The target is a bacterial DUF3791 domain-containing protein.

Target sequence: MKEALEKKNTNRELEFTIFCIESLAEALHQDGATVYQALSREKNLIQNYIIPEYEVLHTQGKDYIVEELLRVMKDWGISL

Starting antibody Fv, numbered sequentially along each chain: VH: QVQLQESGPGLVKPSQTLSLTCSFSGFSSSSYGVSMGWIRQPSGKGLEWLAYIGGISIIGYNPSLKSRLTISKDTSKNQVSLKITSVTAADTAVYFCARLSDGSFEYWGQGTLVTVSS VL: DIQMTQSTSSLSASVGDRVTITCRASQRIDDKFAWYQQKPGKAVKLLIFYASNLQSGVPSRFSGSGSGTDYTLTISSLQQEDFATYFCQQVSGTVITFGQGTKLEIK

Backbone model:
């Protein structure tokens, strides 16, 4: 399976995804549920950006992560 | 099994653009999840990080070289490329590609020597 | 940016010795810190990641420790095959920095 080596990182990726949602919610003055729904709809920024970029995102500081995700949301047409 | 192989021109004249390619295979994740970097080492000297590219689009460059560097990824070919413009003798080095994971370079290629000479 | 200094460029020791190689950051860093081994003609090998985690396939005589600004790589009982150059590395934000290397010579 292509994902065999990556399976051991699922819990780290989930924890990081939660951190991203909460950090964005803080920056946007929104609740986490609203942010989660925006990021998981048709474009699915969680599965199609956050997870694939985990290796380079999770080493960054909070401000970098929020700025990057806001940029991607704008580029992908994702709004709350 | 993980394999990484650098490919480069061997010899480049000053002021030209140096182009390098890294072919990689054996990673379990799709090209989306594979992050790669470039490191160089001049003869008898230390390691100098040049750039990395994430699974999708995030790129990091060595700030002292950023204006001369371009890293790109061809996911269909499992290749990462590095371009260095306006080369001088100071760019003579062995160039390595390596898989970036957890802030570290987990697997390295064997390196390819590039000499910048008239 | 952050400078990584390996104060000793060359170390000599005998087989069986306990060897410590040090690396100092110019300011505090978190534990996204690594040690590498380089032998002539061989691929560079990751030894330690996250300051103290042993990479798979690396002998247990290697260990890493440290936090903040001061980091060490320890080889508890030096073997003939441990002759190599050792580099430290950190990541801070988007920037990756290596130390200049410590060459370990076996007497």
């Amino acid at each position: 399976m292509k994902e065999a080596l990556e399976k051991k990182n699922t819990n780290r990726e989930l924890e990081f995804t939660i951190f991203c949602i909460e950090s964005l919610a803080e920056a946007l003055h929104q609740d986490g549920a609203t942010v989660y729904q925006a990021l998981s709809r048709e474009k699915n920024l969680i599965q199609n950006y956050i997870i694939p970029e985990y290796e380079v995102l999770h080493t960054q500081g909070k401000d970098y992560i929020v700025e990057e995700l806001l940029r991607v949301m704008k580029d992908w047409g994702i709004s709350l | 099994q993980v394999q990484l192989q650098e490919s480069g021109p061997g010899l480049v004249k000053p002021s030209q653009t140096l182009s390098l390619t890294c072919s990689f295979s054996g990673f379990s994740s799709s090209s989306y999840g594979v992050s790669m970097g470039w490191i160089r080492q001049p003869s008898g000297k230390g390691l100098e990080w040049l750039a990395y590219i994430g699974g999708i689009s995030i790129i990091g460059y060595n700030p002292s070289l950023k204006s001369r560097l371009t890293i790109s990824k061809d996911t269909s070919k499992n290749q990462v490329s590095l371009k260095i413009t306006s080369v001088t003798a100071a760019d003579t080095a062995v160039y390595f590609c390596a898989r970036l994971s957890d802030g570290s370079f987990e697997y390295w290629g064997q390196g390819t020597l590039v000499t910048v000479s008239s | 940016d952050i400078q990584m200094t390996q104060s000793t460029s060359s170390l000599s020791a005998s087989v069986g010795d306990r060897v410590t190689i040090t690396c100092r950051a110019s300011q505090r860093i978190d534990d996204k810190f690594a040690w590498y081994q380089q032998k002539p003609g061989k691929a560079v090998k990751l030894l330690i990641f996250y300051a103290s985690n042993l990479q798979s396939g690396v002998p247990s005589r290697f260990s890493g420790s440290g936090s903040g600004t001061d980091y060490t790589l320890t080889i508890s009982s030096l073997q003939q095959e441990d002759f190599a150059t050792y580099f430290c590395q950190q990541v801070s934000g988007t920037v990756i920095t290596f130390g200049q290397g410590t060459k370990l010579e076996i007497k």

Every structure and binding outcome here is a computer prediction, and none has been measured.

Is VH Gly55→Leu predicted to help, hurt or be neutral? It hurts badly, and the starting design remains the parent sequence. In the parent, this CDR-H2 glycine hydrogen-bonds through its backbone to target Glu53. With leucine, the antibody cannot be placed reliably on the target, so there are no new contacts to compare. The loop may need glycine's flexibility here, or it may lack room for a large side chain.

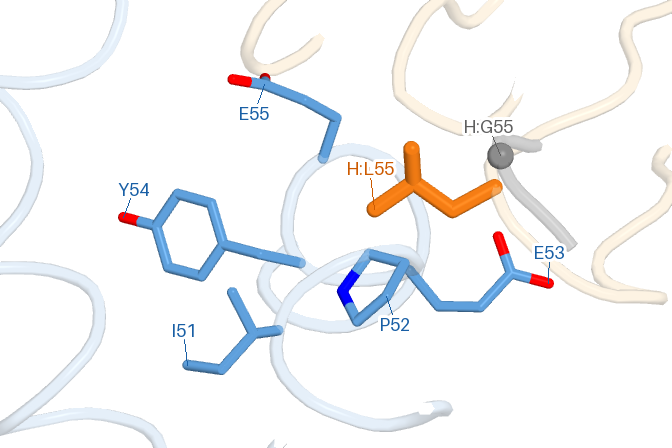
VH Gly55→Leu is overlaid on the parent pose near target Pro52, Glu53 and Tyr54, with the old residue gray, the new one orange and target residues blue. These views use one predicted model apiece and draw its polar contacts as dashes; the description keeps to bonds found in a majority of the models.

Is VH Ser57→Gly likely to make the antibody stickier toward the target? No, it is predicted to be far less sticky, and the parent sequence stays. VH Ser57, also in CDR-H2, likewise uses its backbone to bond with target Glu53. Glycine could in principle do the same, yet this design yields no trustworthy complex. One possibility is that removing the side chain leaves the loop too floppy.

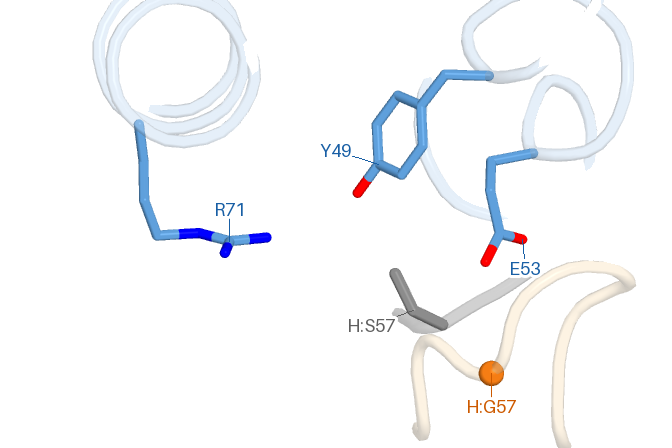
VH Ser57→Gly is shown with target Tyr49, Glu53 and Arg71.

What is the expected affinity change for VH Ile58→Leu? An increase, and this design becomes the parent sequence. The CDR-H2 isoleucine rests against target Glu53, Val56, Leu57 and Glu68, with a backbone hydrogen bond to Glu53. Leucine keeps all of this except the Glu68 contact, and a new hydrogen bond joins the backbones of VH Gly55 and target Pro52. Moving the side chain's branch point may let the loop settle better in this particular sequence.

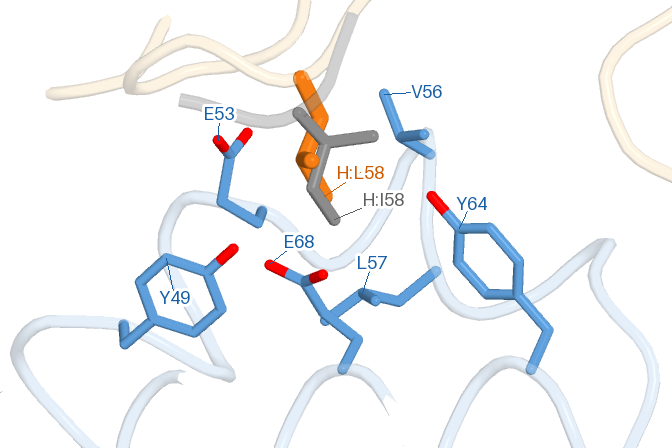
VH Ile58→Leu is shown among target Glu53, Val56, Leu57 and Glu68.

Does VH Ser57→Arg help or hurt predicted binding? It helps, and arginine joins VH Leu58 in the parent sequence. Serine offers only its backbone bond to target Glu53. Arginine retains that, lies against target Tyr49, hydrogen-bonds to it and forms a salt bridge with target Glu68. The longer side chain seems to gain enough from reaching this surface to offset sitting near the positive charge of target Arg71.

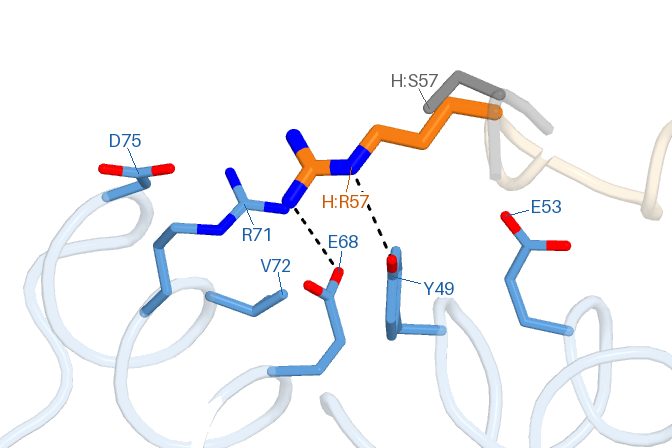
VH Ser57→Arg is shown with target Tyr49, Glu53, Glu68 and Arg71.

How does VH Gly103→Ala rate in the prediction: helpful, harmful or neutral? Helpful, so it too is carried into the parent sequence. Both glycine and alanine at this CDR-H3 position hydrogen-bond through the backbone to target Glu55, so the contacts do not explain the gain. Alanine allows fewer backbone conformations and may steady the loop in its bound shape.

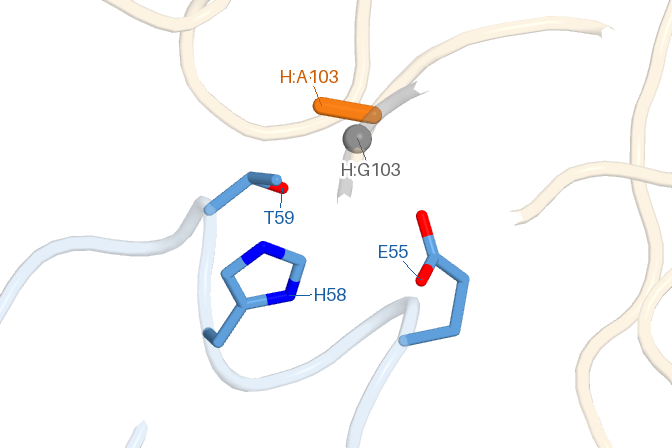
VH Gly103→Ala is shown beside target Glu55, His58 and Thr59.

Should VH Gly33→Ala make for a stickier antibody? No, predicted binding is about the same, and the parent sequence keeps glycine. This CDR-H1 residue only grazes target Pro52, before and after the mutation. The added methyl group apparently finds little to grip and little to collide with.

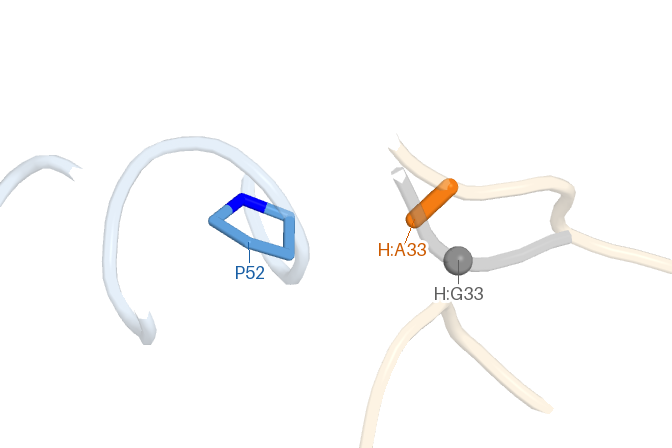
VH Gly33→Ala is shown near target Pro52.

Which way is affinity expected to move with VH Arg57→Gly? Down, so arginine stays. In the parent sequence it lies against and hydrogen-bonds to target Tyr49, and its salt bridges now reach target Asp75 as well as Glu68. Glycine preserves only the backbone bond to target Glu53. The effect extends to CDR-H3, where VH Leu100 and Ala103 lose their contacts with target Glu55. Glycine has now fared worse than both serine and arginine, which suggests that a side chain here helps seat the loops.

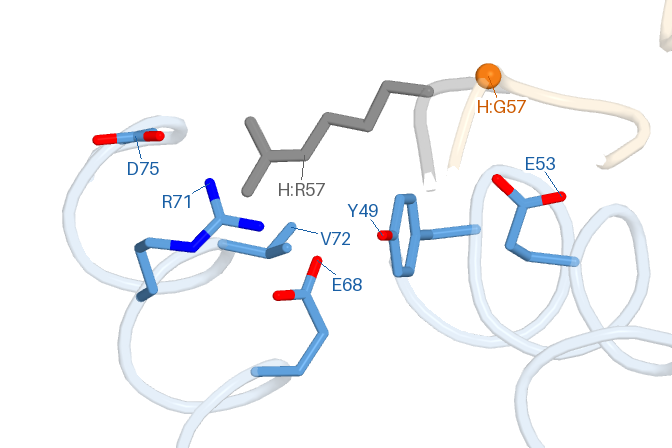
VH Arg57→Gly is shown with target Tyr49, Glu53, Glu68 and Asp75.

Is VL Thr94→Pro predicted to help or hurt? Neither, and the parent sequence is unchanged. Threonine and proline alike just brush target Gln60 from CDR-L3. Elsewhere, VL Asp31 gains a salt bridge to target Arg12, while VH Arg57 loses its bridge to target Asp75. These shifts may cancel, or both may matter little.

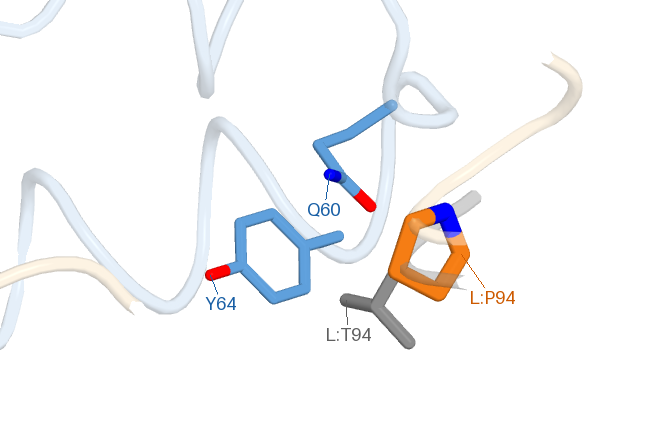
VL Thr94→Pro is shown near target Gln60 and Tyr64.

Would you rate VH Ser35→Arg as helping, hurting or neutral for modelled binding? It hurts greatly and is dropped. The small CDR-H1 serine fits against target Glu55 in the parent sequence, whereas the arginine design has no dependable bound arrangement. A positive charge beside a glutamate looks attractive, but a salt bridge needs space and suitable geometry, and arginine is probably too large for this spot.

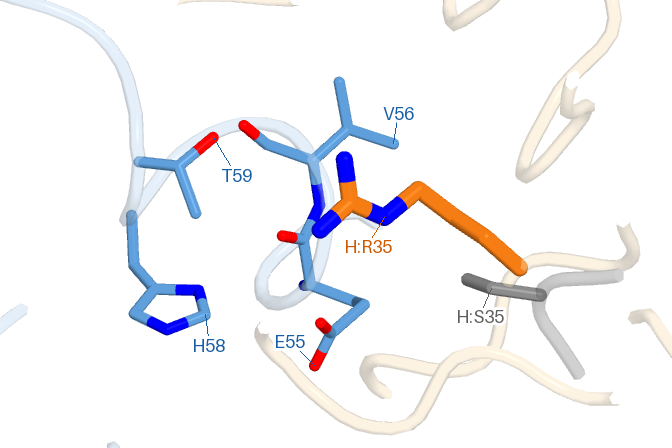
VH Ser35→Arg is overlaid on the parent pose near target Glu55, Val56, His58 and Thr59.

Is VH Ile56→Phe likely to tighten the hold on the target? No, the predicted hold is weaker, and isoleucine stays. From CDR-H2, isoleucine nestles against target Tyr49, Pro52 and Glu53. Phenylalanine keeps the Tyr49 and Glu53 contacts, including the backbone bond, but loses Pro52, and the salt bridge from VH Arg57 to target Asp75 also goes. Both residues are hydrophobic, so the likely issue is shape, with a flat ring fitting less well than a compact branched chain.

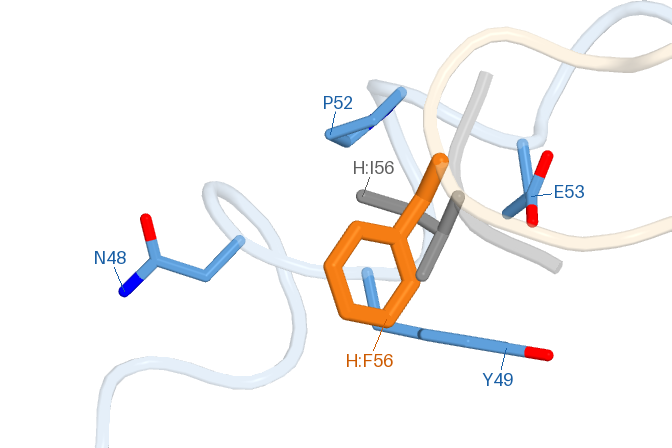
VH Ile56→Phe is shown with target Asn48, Tyr49, Pro52 and Glu53.

What affinity change is expected from VL Gly93→Leu? A decrease, so the parent sequence stands. This CDR-L3 glycine uses its backbone to hydrogen-bond with target Thr59 and Gln60. Of that bonding, leucine retains only the link to the Thr59 backbone. Both it and VL Thr94 now lean on target Gln60, and VL Asp31 gains a salt bridge to target Arg12. These additions apparently cannot replace the close polar fit that glycine allows.

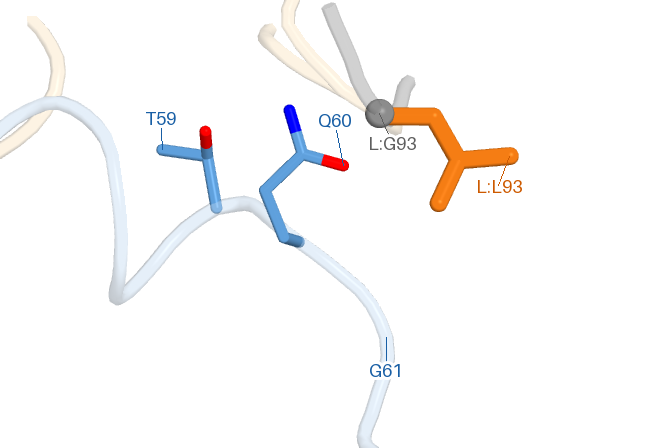
VL Gly93→Leu is shown beside target Thr59, Gln60 and Gly61.

Does the reversal VH Leu58→Ile help or hurt computed binding? Neither, and leucine is retained. Both isomers touch target Glu53, Val56, Leu57 and Glu68 and keep the backbone bond to Glu53. VH Arg57 loses its hydrogen bond to target Tyr49, but VH Tyr32 gains contacts with target Pro52 and the backbone of Asn48, and the VL Thr94 backbone bonds to target Gln60. Leucine's earlier advantage thus seems to depend on the surrounding sequence, which now includes VH Arg57 and Ala103.

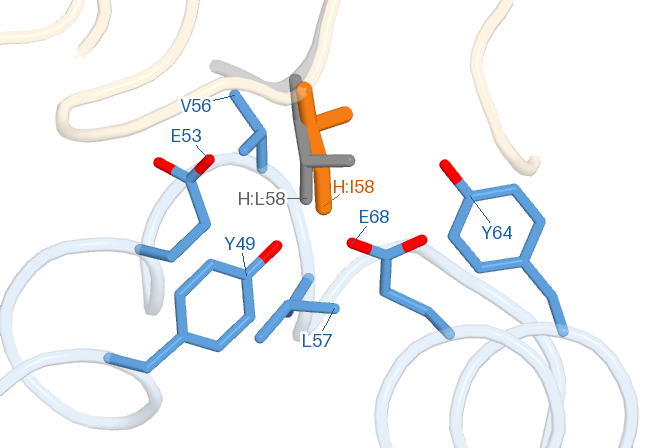
VH Leu58→Ile is shown among target Glu53, Val56, Leu57 and Glu68.

Is the predicted effect of VL Gly93→Asn helpful, harmful or neutral? Harmful, and glycine remains in the parent sequence. Asparagine keeps the backbone-to-backbone link with target Thr59 but loses glycine's other hydrogen bonds to Thr59 and Gln60. VL Thr94 settles against target Gln60, and VH Arg57 gives up its bridge to target Asp75. Since a polar and a hydrophobic replacement both do worse, the constraint is probably size or backbone geometry.

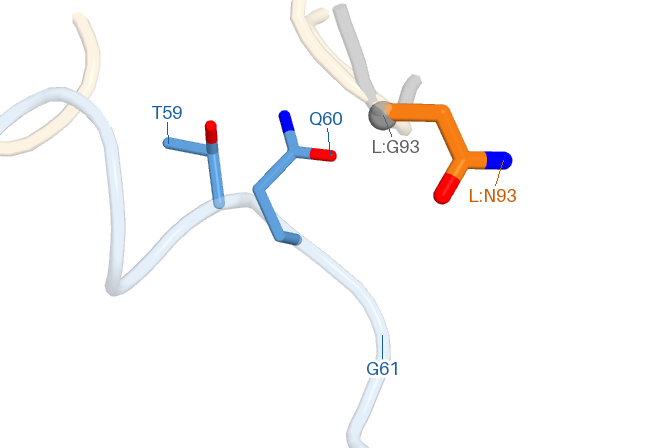
VL Gly93→Asn is shown beside target Thr59, Gln60 and Gly61.

Is the antibody likely to be stickier with VH Arg57→Tyr? No, its predicted binding is essentially unchanged, and the parent sequence keeps arginine. Tyrosine still lies against target Tyr49 and bonds through its backbone to target Glu53. It forgoes the salt bridges and the hydrogen bond to Tyr49, but replaces the like-charge approach to target Arg71 with a hydrogen bond. VH Tyr32 also meets target Pro52, while VH Leu58 leaves target Glu68. Positive charge appears to be dispensable here.

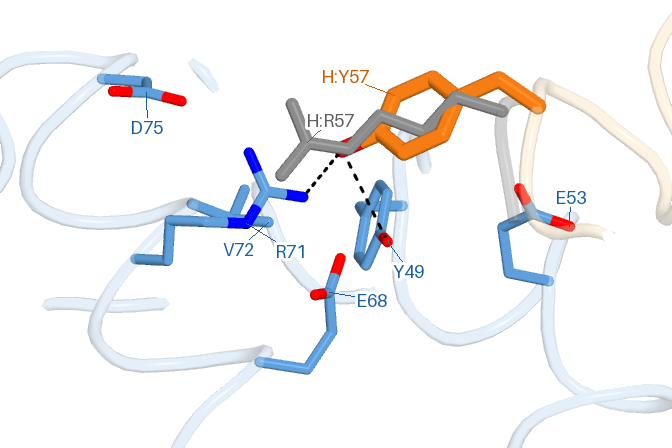
VH Arg57→Tyr is shown with target Tyr49, Glu68, Arg71 and Asp75.

What change in affinity is expected from the charge swap VH Arg57→Glu? None to speak of, so arginine again stays. Glutamate preserves the packing and hydrogen bond with target Tyr49 and the backbone bond to target Glu53. It now pairs with target Arg71 and faces a like charge in target Glu68, while VH Tyr32 gains contact with target Pro52. This patch offers a partner for either charge. Arginine, tyrosine and glutamate all rest on Tyr49, which may be what counts most.

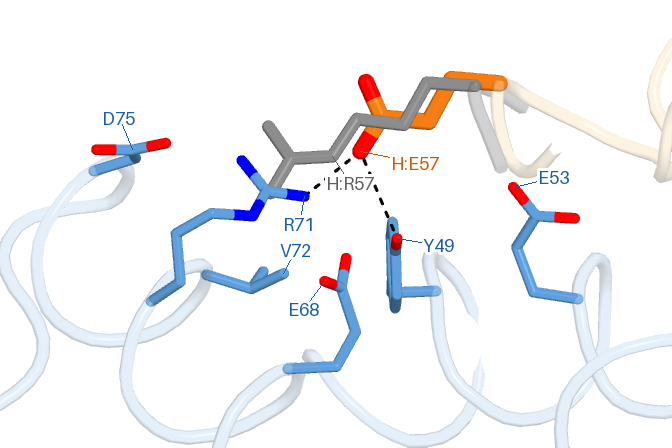
VH Arg57→Glu is shown with target Tyr49, Glu53, Glu68 and Arg71.

Should VH Leu58→Arg help or hurt in the prediction? It hurts severely, and the parent sequence is kept. Leucine sits against target Val56 and Leu57, flanked by Glu53 and Glu68, whereas the arginine design gives no credible complex to inspect. Despite the nearby acids, a long charged side chain is probably a poor match for the hydrophobic middle of this site.

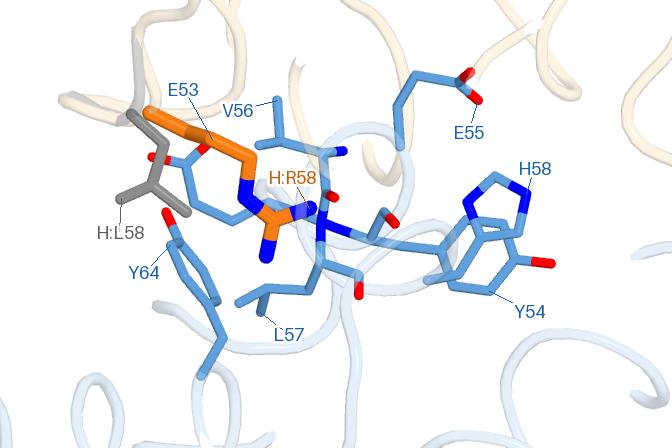
VH Leu58→Arg is overlaid on the parent pose near target Glu53, Val56, Leu57 and Tyr64.

Is VH Leu58→Thr likely to make the antibody cling better? No, predicted binding is much weaker, and leucine stays. Threonine keeps the backbone bond to target Glu53, adds a side-chain hydrogen bond to it and still touches target Val56. However, it no longer reaches target Leu57 or Glu68, and VH Arg57 loses its hydrogen bond to target Tyr49. The extra polar contact seems a poor trade for the hydrophobic bulk that leucine or isoleucine supplies.

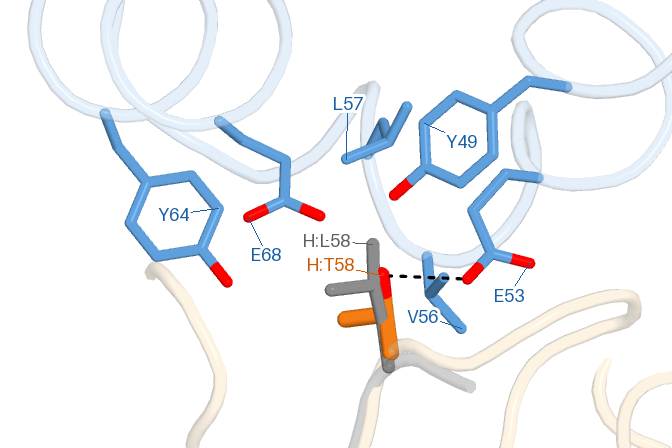
VH Leu58→Thr is shown among target Glu53, Val56, Leu57 and Glu68.

What is the expected affinity change for VH Gly33→Asp? Next to none, and the mutation is not carried forward. Glycine lies at the fringe of target Pro52, and aspartate makes no consistent contact with the target. Together with the alanine result, this suggests that a side chain here has little part in the interface.

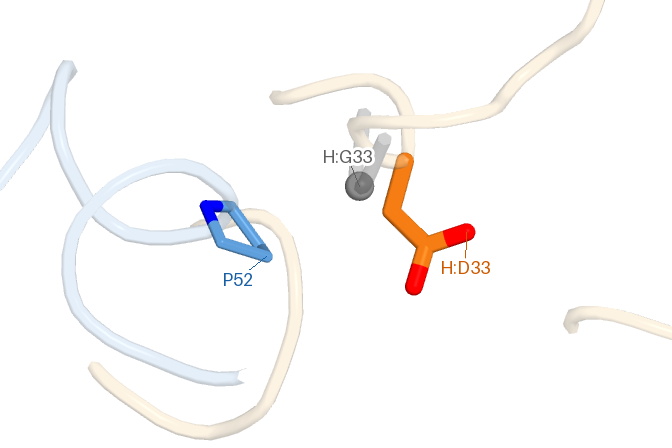
VH Gly33→Asp is shown near target Pro52.

The best design overall carries VH Ser57→Arg, VH Ile58→Leu and VH Gly103→Ala. It is predicted to bind far better than the starting design, and its interface is modelled with confidence.

Its sequence is: VH: QVQLQESGPGLVKPSQTLSLTCSFSGFSSSSYGVSMGWIRQPSGKGLEWLAYIGGIRLIGYNPSLKSRLTISKDTSKNQVSLKITSVTAADTAVYFCARLSDASFEYWGQGTLVTVSS VL: DIQMTQSTSSLSASVGDRVTITCRASQRIDDKFAWYQQKPGKAVKLLIFYASNLQSGVPSRFSGSGSGTDYTLTISSLQQEDFATYFCQQVSGTVITFGQGTKLEIK

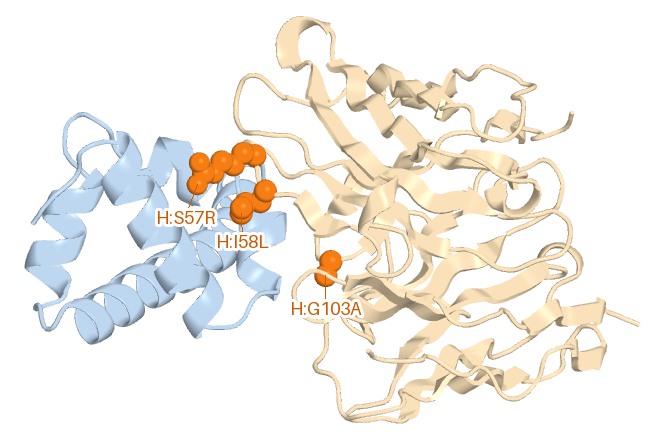
The whole final complex is shown with the target pale blue, the antibody pale orange and the side chains that differ from the start as orange spheres.

Against this target, the predictions favor a CDR-H2 whose backbone, from VH Gly55 to Leu58, hydrogen-bonds to target Glu53. Within that stretch they prefer glycine to leucine at VH 55, and isoleucine to phenylalanine at VH 56, against target Tyr49 and Pro52. VH 57 does best with a side chain long enough to lie on target Tyr49 and reach the charged residues nearby, with arginine, tyrosine and glutamate about equal. VH 58 calls for leucine or isoleucine against target Val56 and Leu57.

Around target Glu55, the favored arrangement has a small serine at VH 35 and alanine at VH 103, alongside contacts from VH Leu100 and the backbone of VH Asp102. Glycine is preferred at VL 93, where the backbone meets target Thr59 and Gln60. The modelled interface also places VH Tyr52 on target Val56, VL Lys32 and Val91 on target Thr59, and VL Tyr50 against target Arg12 and His58, though no mutation tests these. VH 33 and VL 94 tolerate the substitutions tried but gain nothing from them.

The predictions argue against added bulk at VH 35, VH 55 and VL 93, glycine at VH 57, and a charged or small polar residue at VH 58. Throughout, they appear to reward a close fit and intact backbone hydrogen bonds more than any particular pairing of charges.